Interviewer: The site on histone H1 is a helical surface where hydrophobic side chains lie among lysines and arginines. How does a binder cover the greasy parts while accommodating the charges? We start from a minibinder of 79 residues.

The target: MSTTSQQLITLFEEYKENNDKFSEKGNKAAGTRARKALSEMTKLAKVRRKEIQEAKSTEAVSDTASTSA

The starting binder: HLSAAEQRRQKKAVEVFMQSYDDEALKKFDAILEKYEAKLDAASDGDEAKVLQEFQNEMMKLMLDFLEEEEAKKKLAHQ

The two are predicted to dock like this:
Amino acid sequence: MSTTSQQLITLFEEYKENNDKFSEKGNKAAGTRARKALSEMTKLAKVRRKEIQEAKSTEAVSDTASTSA
Amino acid sequence: HLSAAEQRRQKKAVEVFMQSYDDEALKKFDAILEKYEAKLDAASDGDEAKVLQEFQNEMMKLMLDFLEEEEAKKKLAHQ
Repeated sequence: MSTTSQQLITLFEEYKENNDKFSEKGNKAAGTRARKALSEMTKLAKVRRKEIQEAKSTEAVSDTASTSA
Repeated sequence: HLSAAEQRRQKKAVEVFMQSYDDEALKKFDAILEKYEAKLDAASDGDEAKVLQEFQNEMMKLMLDFLEEEEAKKKLAHQ
């Protein structure tokens, strides 16, 4: 399991916990934490997309799978 | 209130999604994130809670649908 995958799992669980407190109890600090967790997930999703794109580029070069199209 | 069984199903869906997503699933995940960040930037203070709940609902649906598909694939592979 990648570190990014574990971080995303943790962040989503934190998001749910804080959003529940915000929506159920009006806890404004929890609303702020939920929004921050969403922003952090956005950053990690971009990092993960770059990791996958770079791995594809490396594999394509190694496999010589691309024929010119 | 979520039942204990529902909480376990949701937790499993999150774990399976984050461990097994393919490029297509990741694009959907990223698109939902971008959509809701834009909605939060546009939202008034009174709408923020609604937007945050909509994000959770939409993301959980994506992950639960992904888990159902993965389970269906395992059943076919078992045949």

Designer: We can compare candidates, one substitution at a time, with the reference, meaning the best design so far. All structures and binding changes here come from computational prediction, not measurement.

Interviewer: Binder Lys11, in the first helix, only grazes target Glu13. Is K11R predicted to make this a weaker binder?

Designer: No, predicted binding is about the same. Arginine keeps the positive charge and the same marginal contact, so the target probably sees little difference.

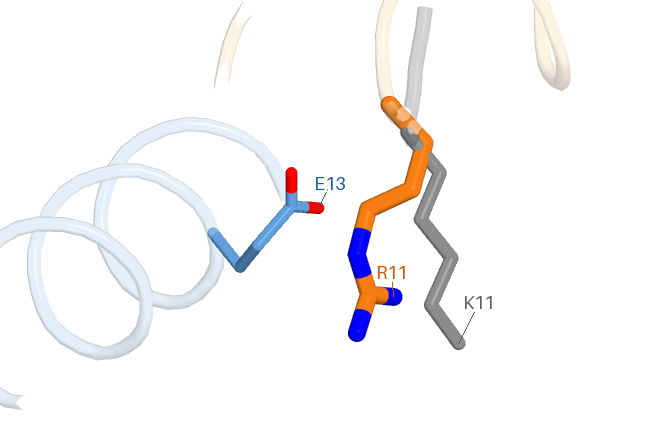
K11R beside target Glu13, with the old side chain gray, the new one orange and target residues blue. Throughout, dashed lines are the polar contacts of just the one model drawn; the text counts only contacts that most of the models share.

Interviewer: In the second helix, binder Glu37 rests against target Leu38 and Thr42, hydrogen bonding to the threonine. What would you expect E37R to do to binding?

Designer: Probably nothing. Arginine keeps the Leu38 contact and loses Thr42, while binder Glu15 no longer sits near the like charge of target Glu13. These small effects may cancel.

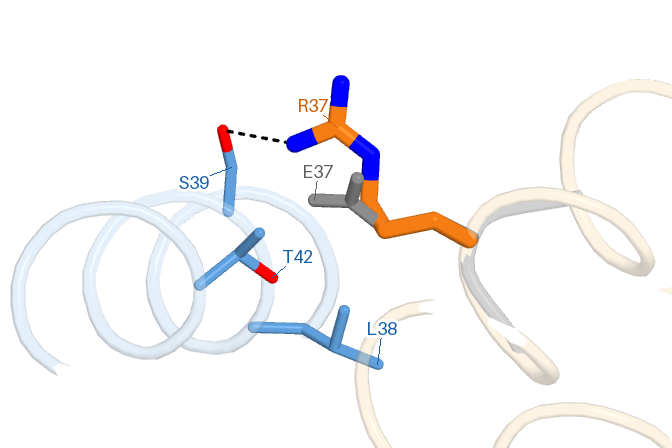
E37R with target Leu38, Ser39 and Thr42.

Interviewer: Binder Gln56, in the third helix, touches target Tyr15 and Lys16 and hydrogen bonds to Asn19. Is Q56D deleterious to predicted binding?

Designer: No, it comes out neutral. Aspartate hydrogen bonds to Tyr15 and forms a salt bridge with Lys16, but the bonds from this position and binder Gln53 to target Asn19 disappear, along with some nearby packing. It looks like an even trade.

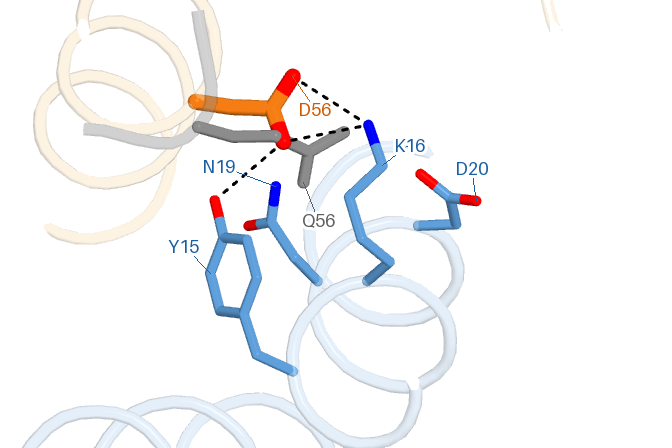
Q56D with target Tyr15, Lys16 and Asn19.

Interviewer: Binder Asp30, in the second helix, lies against target Arg49 in a salt bridge. Does D30W weaken binding in the model?

Designer: No, modelled binding is essentially unchanged. Tryptophan spreads over target Ala45, Lys46 and Arg49. Lysine and arginine have hydrocarbon stems that a ring can cover, which may compensate for the lost salt bridge.

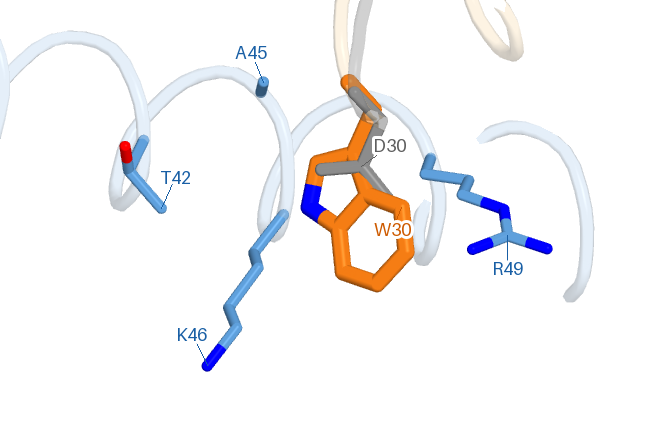
D30W with target Ala45, Lys46 and Arg49.

Interviewer: A turn further along, binder Leu33 nestles against target Leu38 and Met41. What do you expect from L33K?

Designer: Probably weaker binding. Lysine leaves both hydrophobic partners for target Thr42, and binder Leu26, Phe29 and Asp30 lose contacts too. A charged tip is costly to bury, so it likely suits this nonpolar patch poorly. Leucine stays.

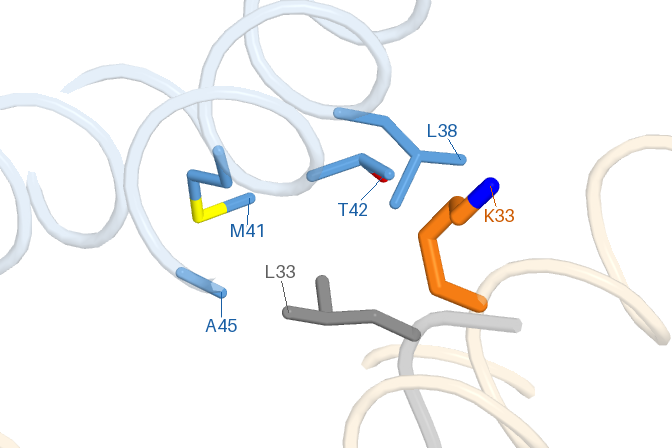
L33K with target Leu38, Met41 and Thr42.

Interviewer: Binder Tyr21, in the loop after the first helix, leans on target Arg48 and hydrogen bonds to it. Is Y21A predicted to be deleterious?

Designer: No, it is predicted to be advantageous, and this candidate becomes the reference. Alanine merely brushes target Ile52, but binder Asp23 gains a salt bridge to target Arg49, although binder Lys27 also comes near that positive charge. Removing the ring may let the neighboring helix settle more favorably.

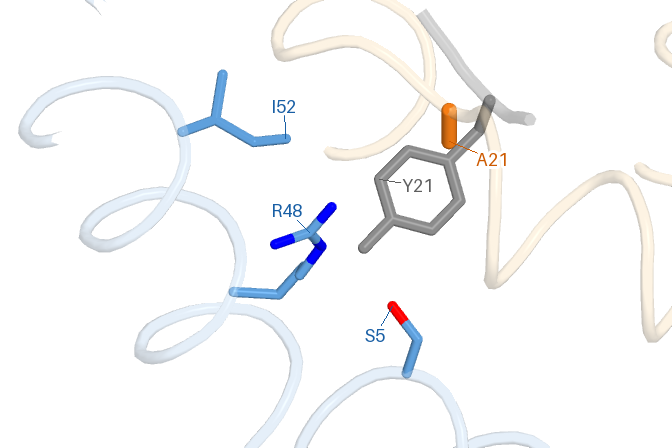
Y21A with target Ser5, Arg48 and Ile52.

Interviewer: With Ala21 carried forward, binder Leu26 in the second helix contacts target Arg48 and Arg49. Does L26H make for weaker predicted binding?

Designer: No, the prediction hardly moves. Histidine keeps Arg48 and exchanges Arg49 for target Ile52, while binder Leu33 loses touch with target Thr42. The ring seems an adequate substitute for leucine here.

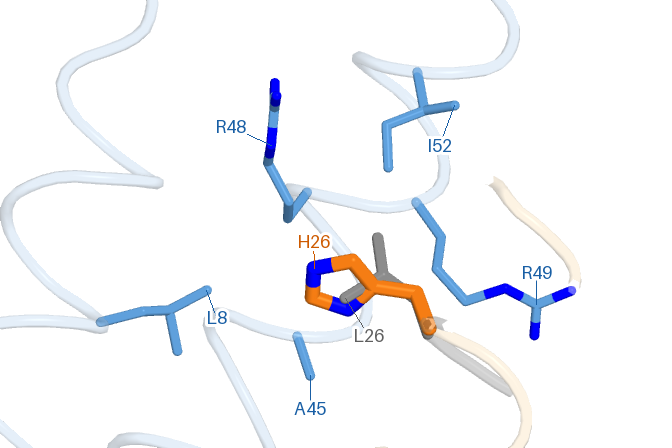
L26H with target Arg48, Arg49 and Ile52.

Interviewer: Binder Phe55, in the third helix, meets target Tyr15, Leu38 and Met41. What should F55A do to binding, if anything?

Designer: Probably strengthen it, so Ala55 joins Ala21 in the reference. Alanine scarcely reaches Tyr15, but binder Met59 now meets that ring, and binder Leu52 gains a backbone hydrogen bond with target Asn19. Binder Phe29 and Gln53 lose contacts. My inference is that the bulky phenylalanine keeps its helix from seating well.

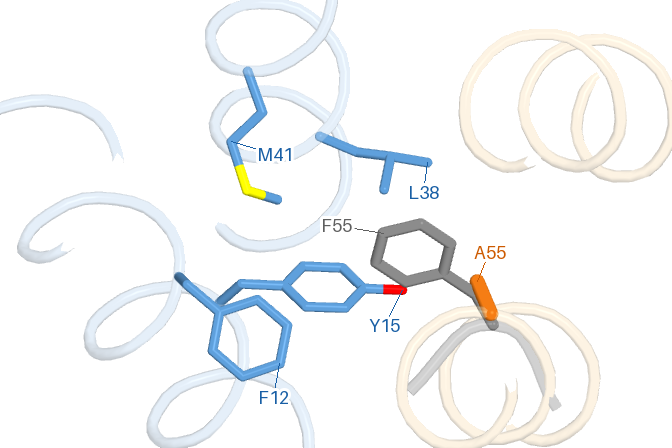
F55A with target Phe12, Tyr15, Leu38 and Met41.

Interviewer: That binder Leu52 lies against target Tyr15 and Phe22, with backbone hydrogen bonds to Tyr15 and Asn19. Is L52V deleterious in the model?

Designer: Yes, predicted binding is weaker, so leucine stays. Valine retains those interactions and even adds packing against Asn19, so the contacts don't explain the result. Being shorter and branched near the backbone, it may fill the space or support the helix less well.

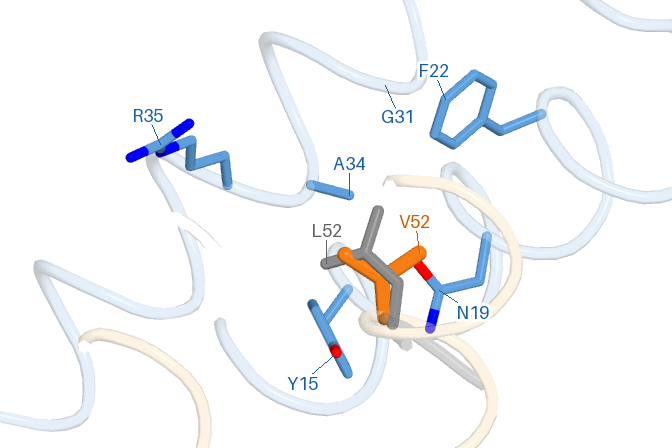
L52V with target Tyr15, Asn19 and Phe22.

Interviewer: Back to binder Leu26, against target Arg48 and Arg49. Is L26F expected to give a weaker binder?

Designer: No, expected binding stays level. Phenylalanine keeps both arginines and also reaches target Leu8, Ala45 and Ile52. As with histidine, the position appears tolerant, and touching more residues brings no evident benefit.

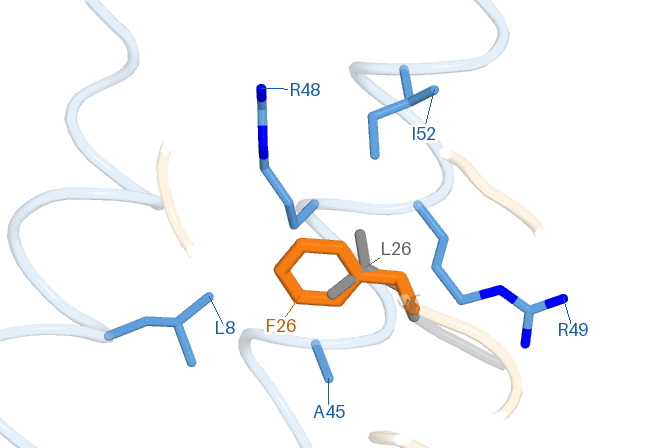
L26F with target Leu8, Ala45, Arg48, Arg49 and Ile52.

Interviewer: Binder Met18, in the first helix, sits on target Leu8 and Ile9 and has a backbone hydrogen bond with Ser5. What would you expect of M18P?

Designer: Probably a weaker binder. Proline preserves those contacts and adds packing with Ser5, so the cause may lie elsewhere. It tends to strain helices and lacks methionine's flexible reach.

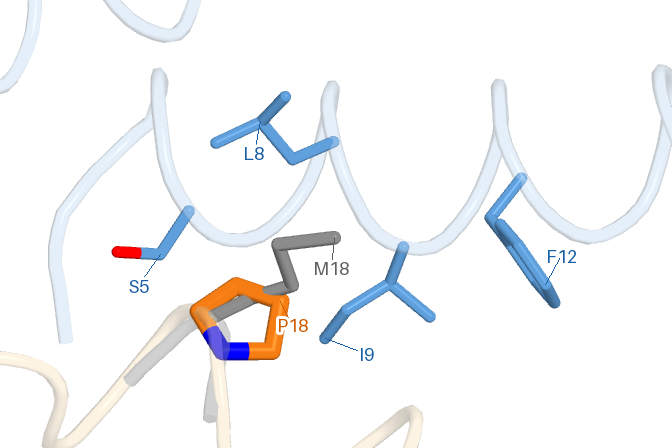
M18P with target Ser5, Leu8 and Ile9.

Interviewer: Then binder Met18 remains, beside target Ser5, Leu8 and Ile9. Is M18Y deleterious to predicted binding?

Designer: Yes, it is predicted to be deleterious. Tyrosine touches the same residues as proline and keeps the backbone bond, so again no missing partner accounts for it. Helix strain alone is unlikely to explain both results. Perhaps a slender, flexible chain fits this surface better than either ring.

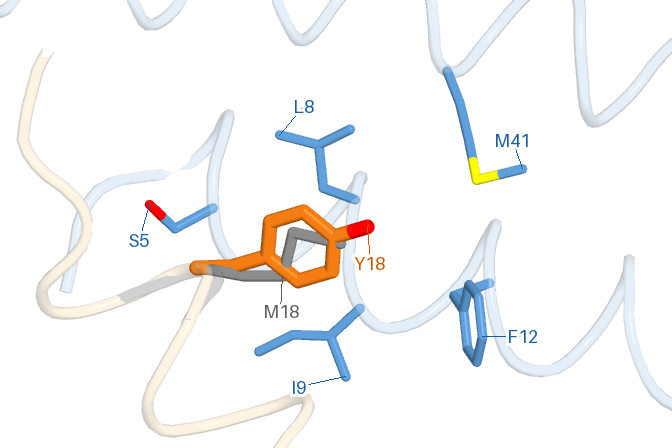
M18Y with target Ser5, Leu8, Ile9 and Phe12.

Interviewer: Binder Glu48, in the third helix, touches target Phe22 and forms a salt bridge with Arg35. Does E48W weaken modelled binding?

Designer: No, it is much the same in the model. Tryptophan lies across target Phe22, Gly31 and Arg35. The added surface plausibly makes up for the lost charge pair, and the reference keeps glutamate.

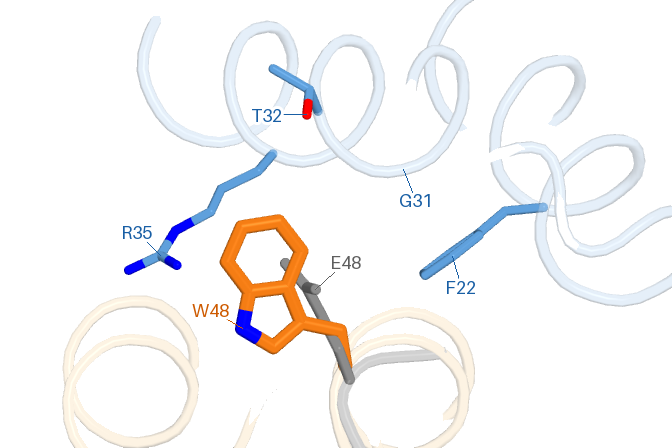
E48W with target Phe22, Gly31 and Arg35.

Interviewer: Binder Lys27, in the second helix, rests against target Arg49 despite their like charges. What effect do you expect from K27R?

Designer: Probably none. Arginine keeps both the contact and the positive charge, so any repulsion presumably persists. Binder Glu48 gains some packing against target Arg35, with no apparent payoff.

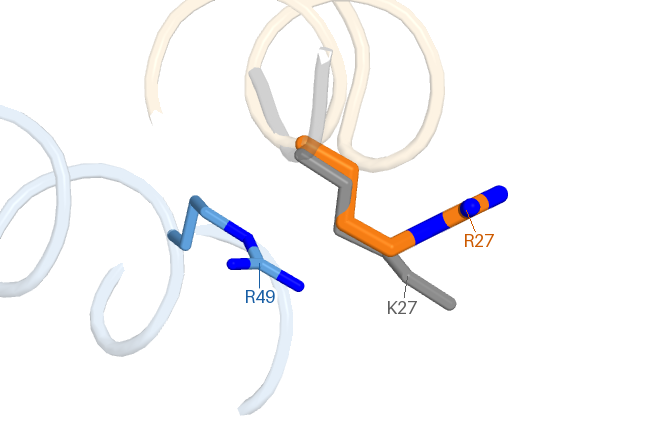
K27R beside target Arg49.

Interviewer: In this reference, binder Leu33 contacts target Leu38, Met41 and Thr42. Is L33V predicted to harm binding?

Designer: No, the prediction is neutral. Valine loses Met41, but binder Phe29 picks it up, and the hydrogen bond to target Thr42 passes from binder Glu37 to Asp30. Set beside the lysine result, this suggests that nonpolar character matters more here than exact size.

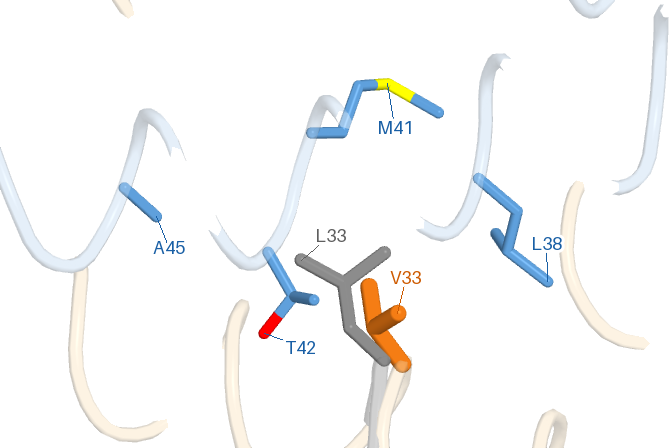
L33V with target Leu38, Met41, Thr42 and Ala45.

Interviewer: Binder Asp30 now forms salt bridges with target Lys46 and Arg49. Does D30F make a weaker binder in the prediction?

Designer: No, computed binding is about equal. Phenylalanine gives up the bridges and settles against target Thr42 and Lys46. As with tryptophan, packing seems to replace charge pairing without surpassing it.

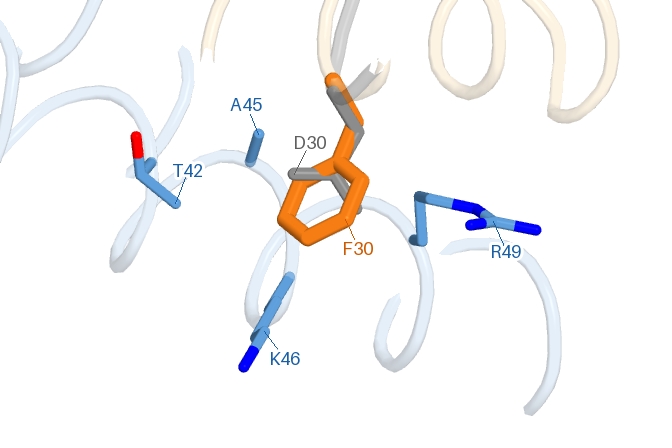
D30F with target Thr42, Lys46 and Arg49.

Interviewer: Binder Gln19, late in the first helix, touches target Met1. What would Q19E be expected to do?

Designer: Probably nothing. Glutamate is nearly the same shape and makes the same contact. At this peripheral spot, beside the target's terminal loop, the new charge finds no salt bridge and likely matters little.

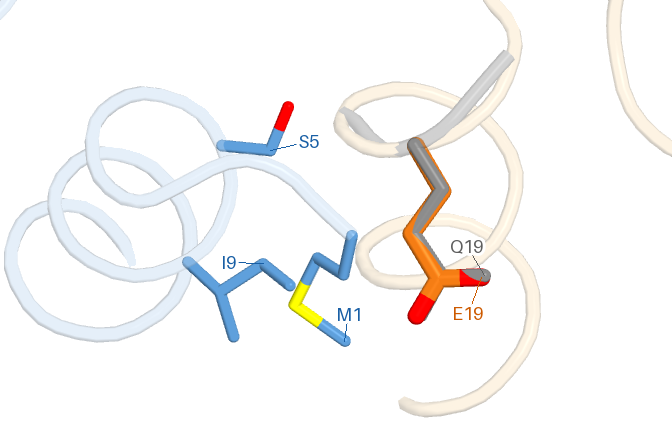
Q19E with target Met1, Ser5 and Ile9.

Interviewer: Binder Asp30 is still paired with target Lys46 and Arg49. Is D30E deleterious to modelled binding?

Designer: No, the model finds it advantageous, and Glu30 enters the reference. Glutamate keeps both bridges and also lies along Lys46. Binder Lys27 no longer holds its charge close to target Arg49, though binder Phe29 loses target Ala45. The extra methylene may allow packing together with both charge pairs, whereas the aromatic rings sacrifice the pairing.

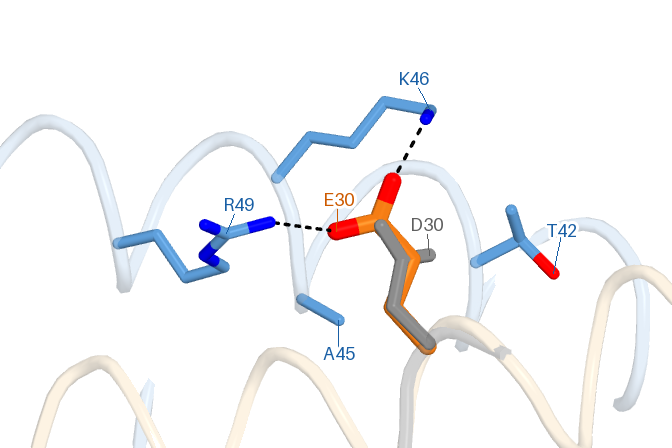
D30E with target Thr42, Lys46 and Arg49.

Interviewer: With Glu30 in place, binder Leu33 still meets target Leu38, Met41 and Thr42. Does L33V weaken predicted binding in this setting?

Designer: No, it is again predicted to change little, and leucine stays. Valine retains only Leu38, and binder Glu37 loses its hold on target Leu38 and Thr42. Neighbors may compensate, as binder Phe29 reaches target Met41 and binder Glu30 reaches target Ala45.

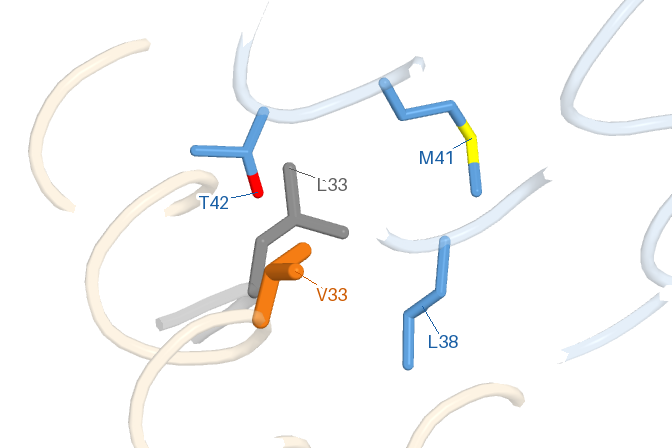
L33V in the Glu30 binder, with target Leu38, Met41 and Thr42.

Interviewer: Which candidate ranks highest overall?

Designer: The one carrying Y21A, F55A and D30E. It ranks far above the starting binder, and its interface is predicted with confidence, though whether it really binds is unknown.

Its sequence: HLSAAEQRRQKKAVEVFMQSADDEALKKFEAILEKYEAKLDAASDGDEAKVLQEAQNEMMKLMLDFLEEEEAKKKLAHQ

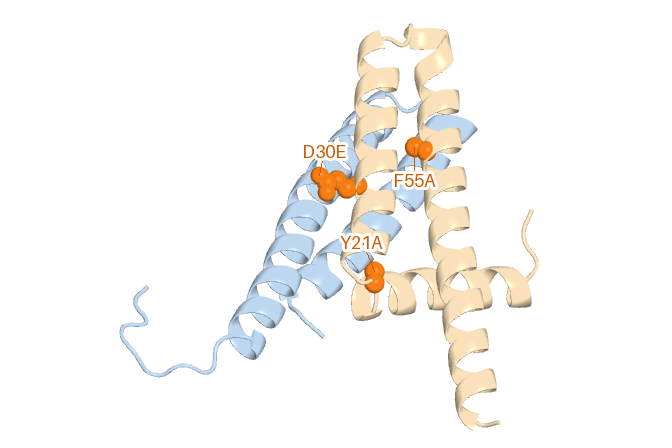
The final complex, with the target pale blue, the binder pale orange and side chains that differ from the start as orange spheres.

Interviewer: So what does this target want from a binder?

Designer: The predictions favor nonpolar side chains of moderate size on its hydrophobic patches. Binder Met18 covers target Leu8 and Ile9, binder Leu33 covers target Leu38 and Met41, and binder Leu52 fits against target Tyr15 and Phe22. Valine serves at binder position 33, but position 52 prefers leucine. Binder Val14, Met59, Met60 and Met63 surround target Phe12, although no candidate tests them.

Around those patches, the best model places acids opposite the target's bases. Glutamate is the favored choice tried at binder position 30, facing target Lys46 and Arg49, with binder Asp23 and Glu34 alongside. Binder Asp41 and Glu48 pair with target Arg35, though tryptophan does about as well at 48. Binder positions 11, 19, 26, 27, 37 and 56 tolerate the substitutions tried.

The predictions also favor leaving room, with alanine preferred to the original aromatic rings at binder positions 21 and 55. The other binder residues they argue against are lysine at 33, proline or tyrosine at 18, and valine at 52.